The target was a bacterial type II toxin-antitoxin system mRNA interferase toxin of the RelE/StbE family.

Target sequence: MTDFRIFETDQFQEDLKQIARSGMPKILHKLSEYVYPQLRSNPATGANIKRLKGQYSDLWRYRIGAWRFFYRIDEKSRVVSMVTAVHRSSPY

Starting minibinder sequence: QKFNLMQELVNLVRRLMHRVMGAKVDEEFIREMEKFGKSFFKRVGASEEVDENTDEEEIDKDDDEFFDEGLSFGFKYQARKAAEEAQ

A model of the two together, with the target as the first chain:
Amino acid sequence: MTDFRIFETDQFQEDLKQIARSGMPKILHKLSEYVYPQLRSNPATGANIKRLKGQYSDLWRYRIGAWRFFYRIDEKSRVVSMVTAVHRSSPY
Amino acid sequence: QKFNLMQELVNLVRRLMHRVMGAKVDEEFIREMEKFGKSFFKRVGASEEVDENTDEEEIDKDDDEFFDEGLSFGFKYQARKAAEEAQ
């Protein structure tokens, strides 16, 4: 079993910068310590993971607290592309 | 102050449509999301209101069915609308 590589899109990197400037930077530690290790190992399975239905069926989300991290899985290249991070109630 | 899940869903979908599809939601889209929400809560017999005194990070609520179904509905609606405009 080969680990997936994490690729952060420009939008996702901008989202991380916004989070770092906000009053909620603790989620960045959870991203690196819990989310990324799980996505590298198995991005398609987990209690916090769901695939979105519809024409964008390749879009996945990882939920932790009020945060949702959206990503796509490329099985051929074995890359998880992080698309965006959103907070349920944040105006951001 | 009262928050409700419908307003949170609309805000989430608006941000996601912009970031994933580059799409701007309009009033018609919002009305359709509201129809979805009313139908969803009527079907499950639940209130759309949430206690504002609750720390969202601490509760980690399992209201994912509403948000996941709402996101799916929103993407499906937007894709249909985009196909119609491309004719």

All structures and effects described here were predicted, and none was measured.

## Variant 1: E8M

The mutation E8M was predicted to be harmless. In the binder's first helix, Glu8 had formed a salt bridge with target Arg88 and a hydrogen bond with target Ser89. Methionine lay against both residues without either polar interaction, suggesting that these bonds contributed little. The starting sequence remained the working design.

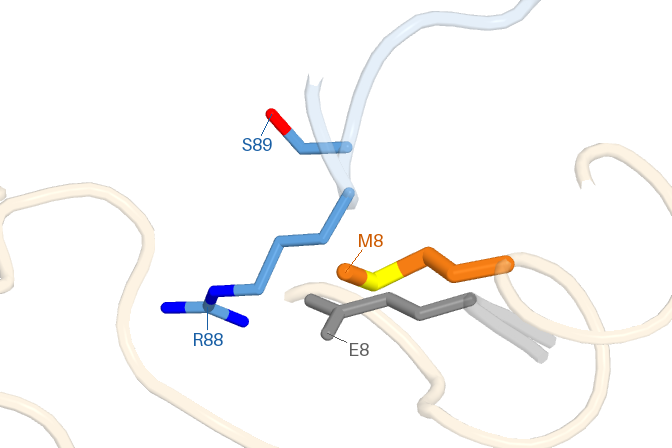
E8M is shown beside target Arg88 and Ser89, with the old side chain gray, the new one orange and target residues blue. Only one of the repeated predictions is pictured each time, with dashes for its possible hydrogen bonds; the text goes by what most predictions agree on, which may be fewer bonds.

## Variant 2: K61R and D64N

Together, K61R and D64N left predicted affinity about the same and were not kept. Both lay in the binder's third helix, where position 61 made no lasting target contact as lysine or arginine. Binder Asp64 had formed salt bridges with target Arg61, Arg63 and Arg68, whereas asparagine only hydrogen-bonded to target Arg61. Binder Phe67 also lost contact with target Arg68. The charge at position 64 appeared dispensable, although the paired mutation made this uncertain.

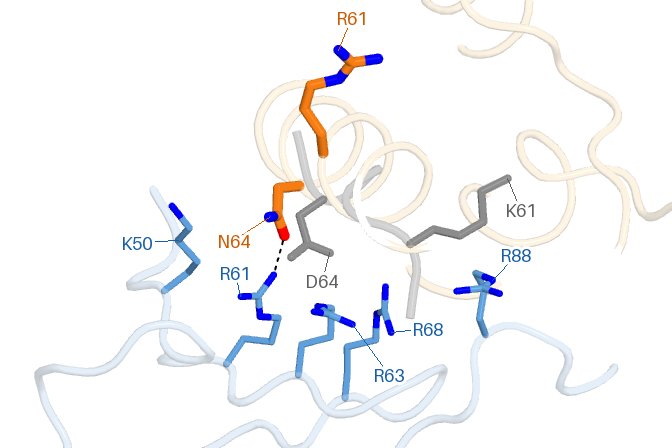
D64N and K61R are shown with target Lys50, Arg61, Arg63, Arg68 and Arg88.

## Variant 3: E8D

Predicted affinity hardly moved with E8D. The shorter aspartate kept the charge of binder Glu8 but only grazed target Arg88 and Ser89, giving up the salt bridge and hydrogen bond. As with methionine, their loss seemed to cost little. The working design retained Glu8.

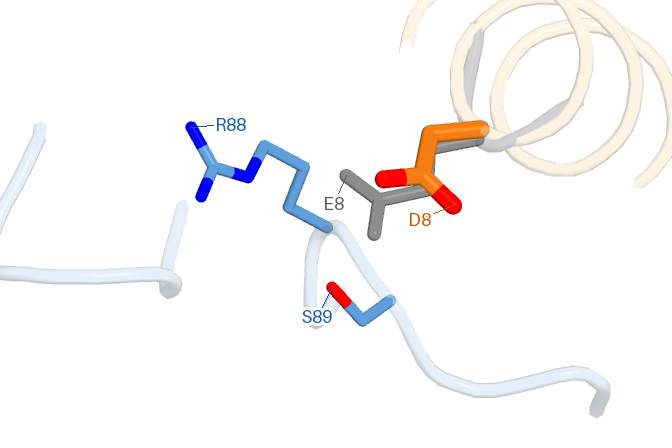
E8D is shown next to target Arg88 and Ser89.

## Variant 4: D63E

With D63E, in the third helix, predicted affinity increased greatly. Binder Asp63 had paired with target Arg88, while glutamate formed salt bridges with target Arg63 and Arg68 instead. Its extra methylene probably placed the carboxylate better within this basic patch. Elsewhere, binder Asp68 gained a salt bridge with target Lys53, and binder Phe67 lost contact with target Arg68. This variant became the working design.

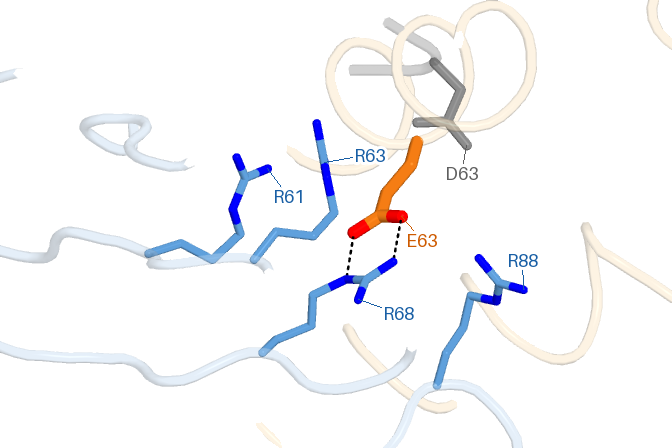
D63E is shown with target Arg61, Arg63, Arg68 and Arg88, with the earlier binder superimposed on the new pose.

## Variant 5: R15I

R15I, in the first helix, was predicted to be harmless and was not adopted. Binder Arg15 had rested against target Val86, Ser90 and Tyr92 and hydrogen-bonded to the target backbone at His87, Ser90 and Tyr92. Isoleucine kept only the Val86 contact, and binder Arg19 lost its packing with target Gln11 and Thr84. Hydrophobic contact may have compensated for the missing hydrogen bonds.

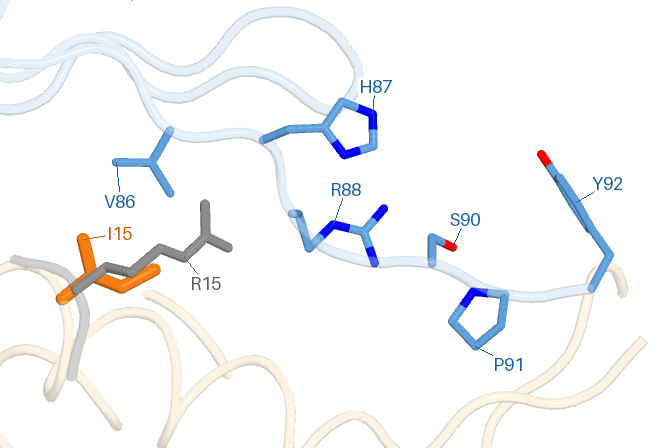
R15I is shown alongside target Val86, His87, Ser90 and Tyr92.

## Variant 6: F67L

The third-helix mutation F67L was predicted to be helpful. Phenylalanine and leucine both sat against target Leu52 and Phe70, so their partners did not explain the gain, though a smaller aliphatic side chain may have fitted more easily. Binder Asp68 exchanged its salt bridge with target Lys53 for a hydrogen bond to that residue's backbone, and binder Arg15 lost its bond to the backbone of target Tyr92. Leu67 joined Glu63 in the working design.

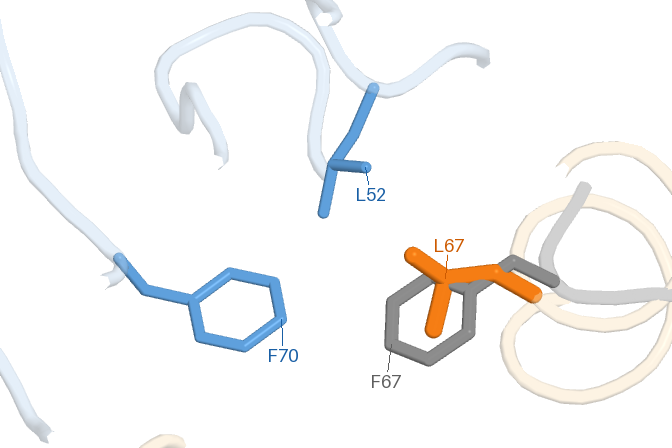
F67L is shown with target Leu52 and Phe70.

## Variant 7: E63D

The reversion E63D sharply decreased predicted affinity and was discarded. Aspartate kept the salt bridge with target Arg68 but paired with target Arg88 in place of target Arg63, while binder Arg15 regained its bond to the backbone of target Tyr92. Since the charge was unchanged, this supported the inference that reach mattered at binder position 63.

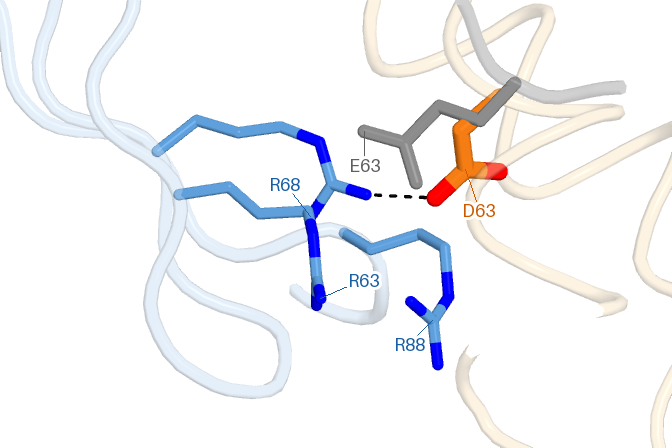
E63D is shown among target Arg63, Arg68 and Arg88.

## Variant 8: F75E

F75E was predicted to be very harmful. Binder Phe75, in the third helix, had lain against target Gln55 and Tyr56, but the variant could not be placed reliably on the target, leaving its contacts unknown. A carboxylate is costly to remove from water and was plausibly a poor substitute for the ring. The working design kept Phe75.

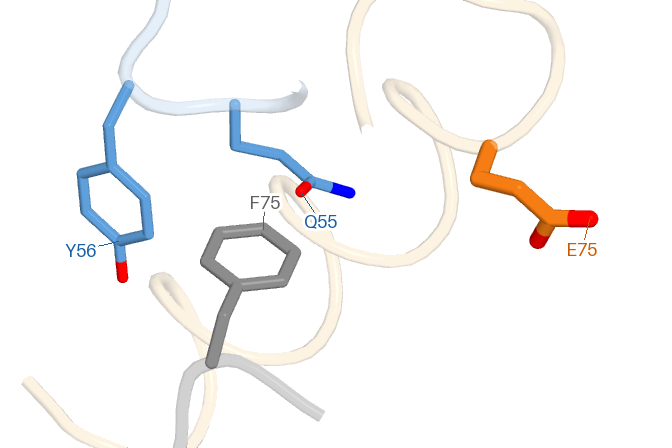
F75E is overlaid on the earlier design's pose, beside target Gln55 and Tyr56.

## Variant 9: F75M

Predicted affinity decreased steeply with F75M, which was rejected. No dependable arrangement of the complex emerged to show whether methionine could replace the ring against target Gln55 and Tyr56. Because methionine is also nonpolar, hydrophobicity alone seemed insufficient here, and shape may have mattered.

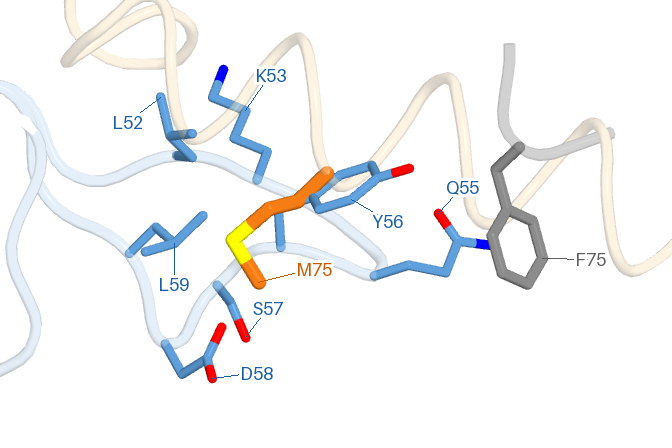
F75M is overlaid on the earlier design's pose, with target residues including Gln55, Tyr56 and Leu59.

## Variant 10: E63W

E63W was predicted to be harmful, so Glu63 stayed. Tryptophan leaned on target Arg68 and Arg88 but could not reproduce glutamate's salt bridges with target Arg63 and Arg68. The binder shifted, bringing its Leu16 to target Leu59 and its Arg19 to target Val83. Binder Asp60 lost packing with target Arg63, and binder Asp64 lost its salt bridge to that residue and its packing with target Lys50. Bulk apparently could not replace a well-placed charge.

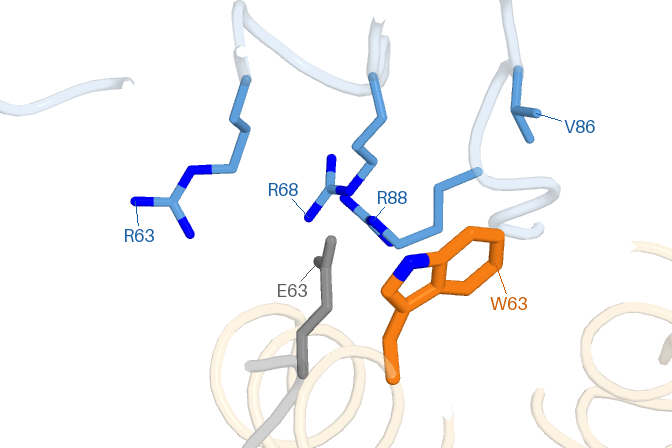
E63W is shown with target Arg63, Arg68, Val86 and Arg88.

## Variant 11: F75R

F75R left predicted affinity essentially unchanged. Where binder Phe75 had touched target Gln55 and Tyr56, arginine lay along Gln55 and hydrogen-bonded to it. Its flat guanidinium group may have stood in for the ring in a way that glutamate and methionine could not. The mutation was not carried forward.

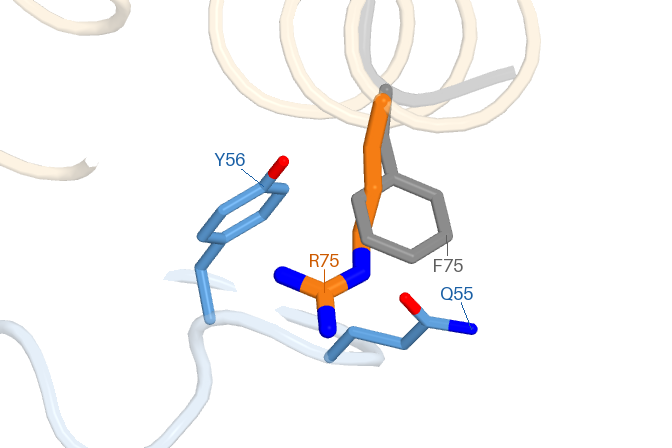
F75R is shown beside target Gln55 and Tyr56.

## Variant 12: M21L

In the first helix, M21L was predicted to be harmless. Leucine preserved methionine's contact with target Tyr56, and binder Val20 gained one with target Val83. Either nonpolar side chain seemed adequate against the tyrosine, and the working design retained Met21.

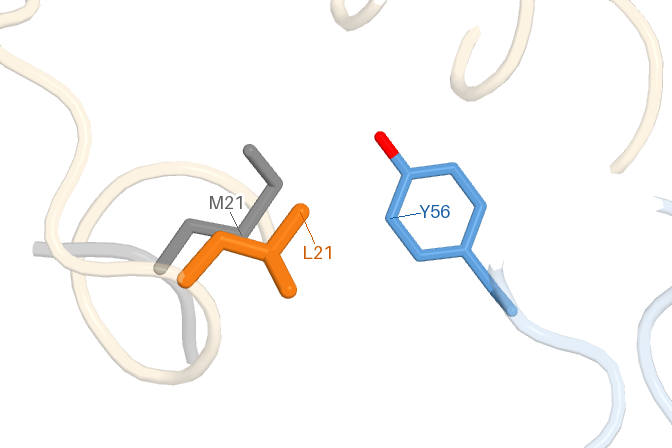
M21L is shown next to target Tyr56.

## Variant 13: R15G

A large decrease in predicted affinity followed R15G, which was not kept. Binder Arg15 had hydrogen-bonded to the target backbone at His87 and Ser90, whereas the glycine variant had no trustworthy placement. Since isoleucine had been tolerated, losing those bonds was an unlikely explanation by itself. Glycine offers no side chain for packing and may also have destabilized the helix.

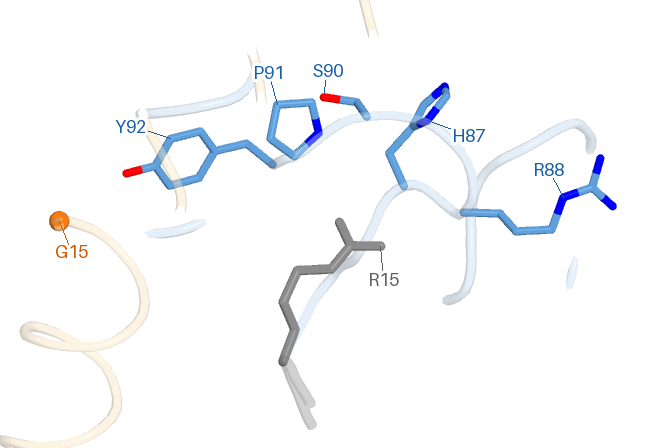
R15G is overlaid on the earlier design's pose, near target His87, Ser90 and Tyr92.

## Variant 14: R19S and D64E

The combination of R19S and D64E was predicted to be very harmful and was dropped. In the first helix, binder Arg19 had formed a salt bridge with target Asp15 and a hydrogen bond to the backbone of target Ala85; serine merely brushed target Gln11 and Val83. Glutamate at binder position 64 kept aspartate's contacts with target Lys50 and Arg61 but not Arg63. Binder Arg15 now paired with target Asp15, and binder Asp68 lost its salt bridge with target Lys50. Losing Arg19 was a plausible cause, but neither mutation was tested alone.

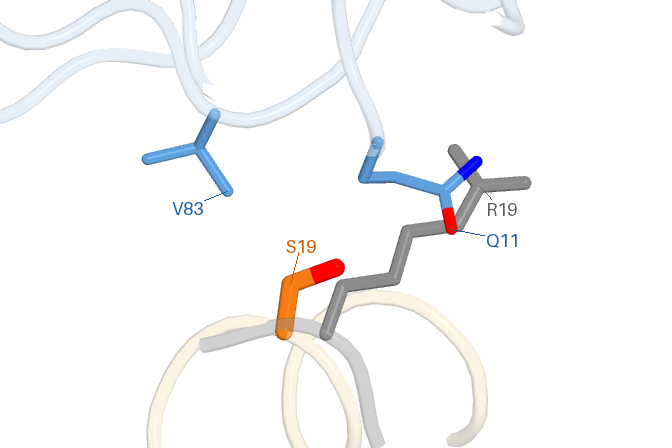
R19S is shown with target Gln11 and Val83, with the earlier binder superimposed on the new pose.

## Variant 15: L16W

Predicted affinity decreased with L16W. Binder Leu16, in the first helix, had touched target Phe70, and tryptophan also reached target Tyr56 and Leu59. Binder Val20 gained contact with target Thr84, but binder Met21 lost contact with target Tyr56. The large indole may have crowded its neighbors despite touching more of the target. Leu16 was retained.

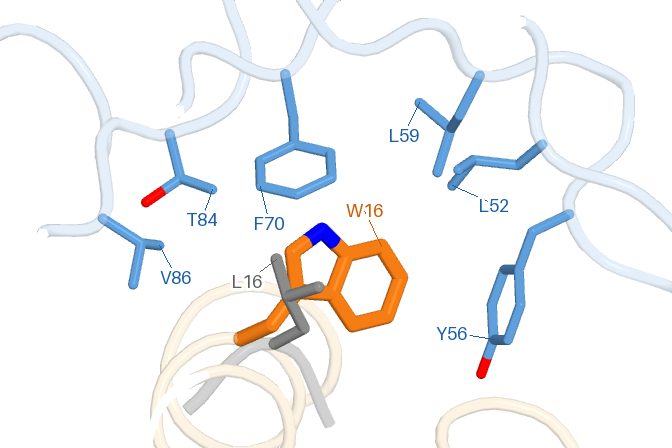
L16W is shown among target residues including Tyr56, Leu59, Phe70 and Thr84.

## Variant 16: D64K

The charge reversal D64K was predicted to be harmless. Lysine gave up aspartate's salt bridges with target Arg61 and Arg63, lay against target Lys50 and Leu52, and hydrogen-bonded to the backbone of target Arg51. Binder Glu57 now paired with target Arg63, and binder Asp60 replaced binder Asp68 as the partner of target Lys50. The surrounding acidic residues thus appeared to absorb the change. The working design kept Asp64.

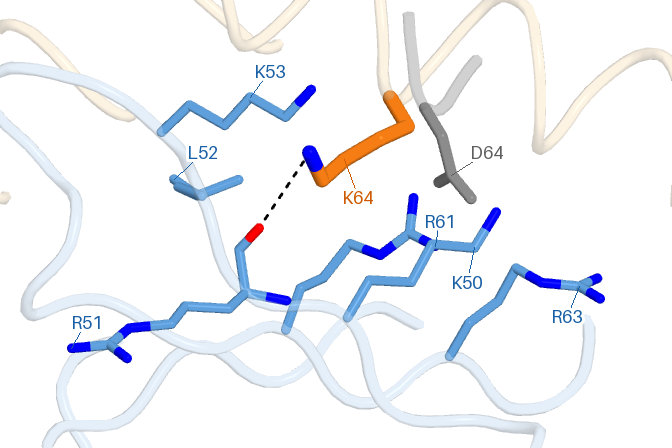
D64K is shown with target Lys50, Arg51, Leu52, Arg61 and Arg63.

## Variant 17: L67I

L67I made little difference to predicted affinity and was not adopted. Binder Leu67 had nestled against target Leu52 and Phe70, whereas isoleucine only skimmed Leu52; binder Leu12 gained contact with target Arg88. This suggested that the benefit of F67L had come more from removing the ring than from close packing by leucine.

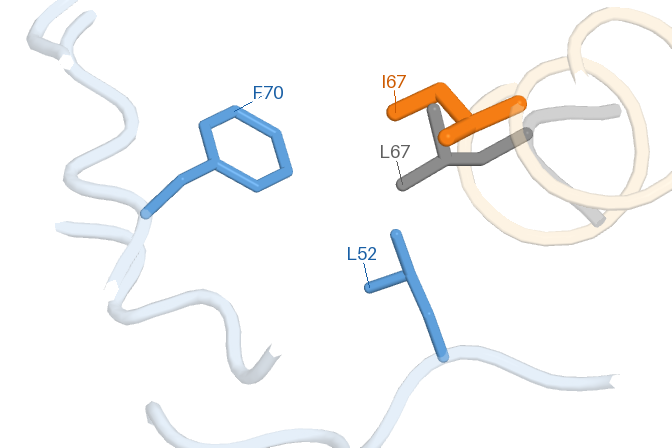
L67I is shown beside target Leu52 and Phe70.

## Variant 18: F75Q

With F75Q, predicted affinity decreased greatly, and binder Phe75 stayed. The complex could not be modelled with confidence, so no replacement for the ring's contacts with target Gln55 and Tyr56 could be identified. Glutamine can donate hydrogen bonds as arginine does, but perhaps lacked the necessary reach or breadth of flat surface.

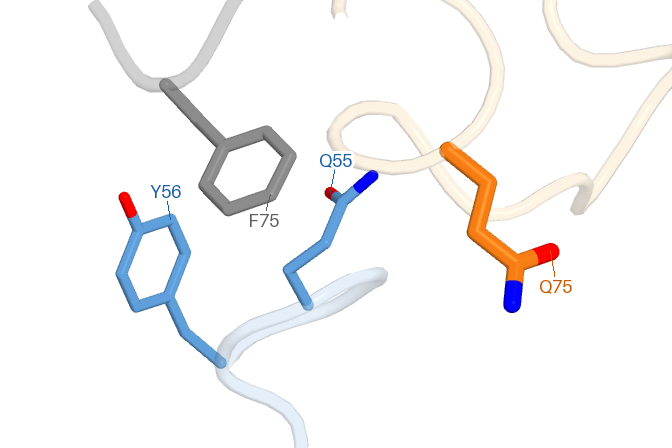
F75Q is overlaid on the earlier design's pose, next to target Gln55 and Tyr56.

## Variant 19: F3R and R15I

Introduced together, F3R and R15I were predicted to be helpful, and both entered the working design. Phe3, in a binder loop, had scarcely reached target Arg88, while arginine rested against it despite their like charges. Binder Ile15 exchanged arginine's bonds to the target backbone at His87 and Ser90 for nonpolar contact with target Val86 and Tyr92. Binder Glu8 also gained packing with target Arg88. R15I alone had been neutral before Leu67 was introduced, and F3R was never isolated, so neither could be given the credit.

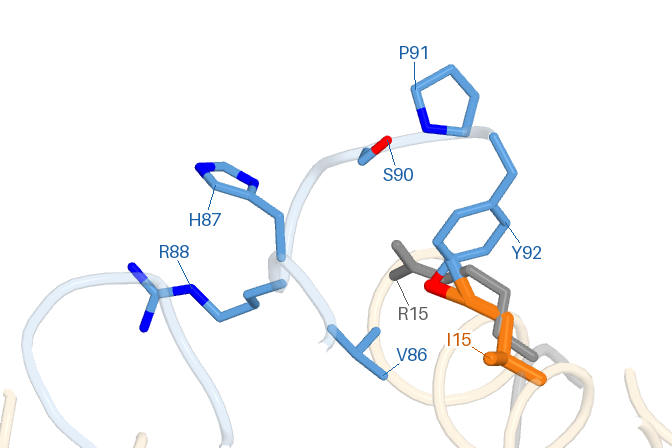
R15I is shown with target Val86, His87, Arg88, Ser90 and Tyr92.

## The resulting design and the target's preferences

Variant 19 was the best design overall. It carried F3R, R15I, D63E and F67L, had a confidently modelled interface, and far exceeded the starting design in predicted affinity.

Final sequence: QKRNLMQELVNLVRILMHRVMGAKVDEEFIREMEKFGKSFFKRVGASEEVDENTDEEEIDKDEDEFLDEGLSFGFKYQARKAAEEAQ

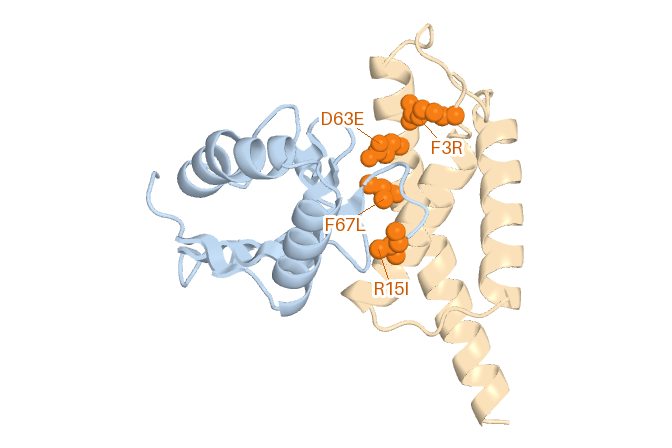
The final complex is shown with the target pale blue, the binder pale orange and the side chains that differ from the start as orange spheres.

In the binder's third helix, the predictions most clearly favored glutamate at position 63, within reach of target Arg63 and Arg68. They preferred leucine or isoleucine at position 67, near target Leu52, and a broad, flat group at position 75, either phenylalanine or arginine, beside target Gln55. In the first helix, they favored a substantial side chain at position 15, such as isoleucine or arginine, and leucine over tryptophan at position 16. Keeping binder Arg19 opposite target Asp15 was also favored, though only on the evidence of a double mutation.

Binder positions 8 and 21 tolerated the substitutions tried, and position 64 accepted even a reversed charge. The predictions argued against aspartate or tryptophan at position 63, excess bulk at 16 or 67, glycine at 15, and glutamate, methionine or glutamine at 75.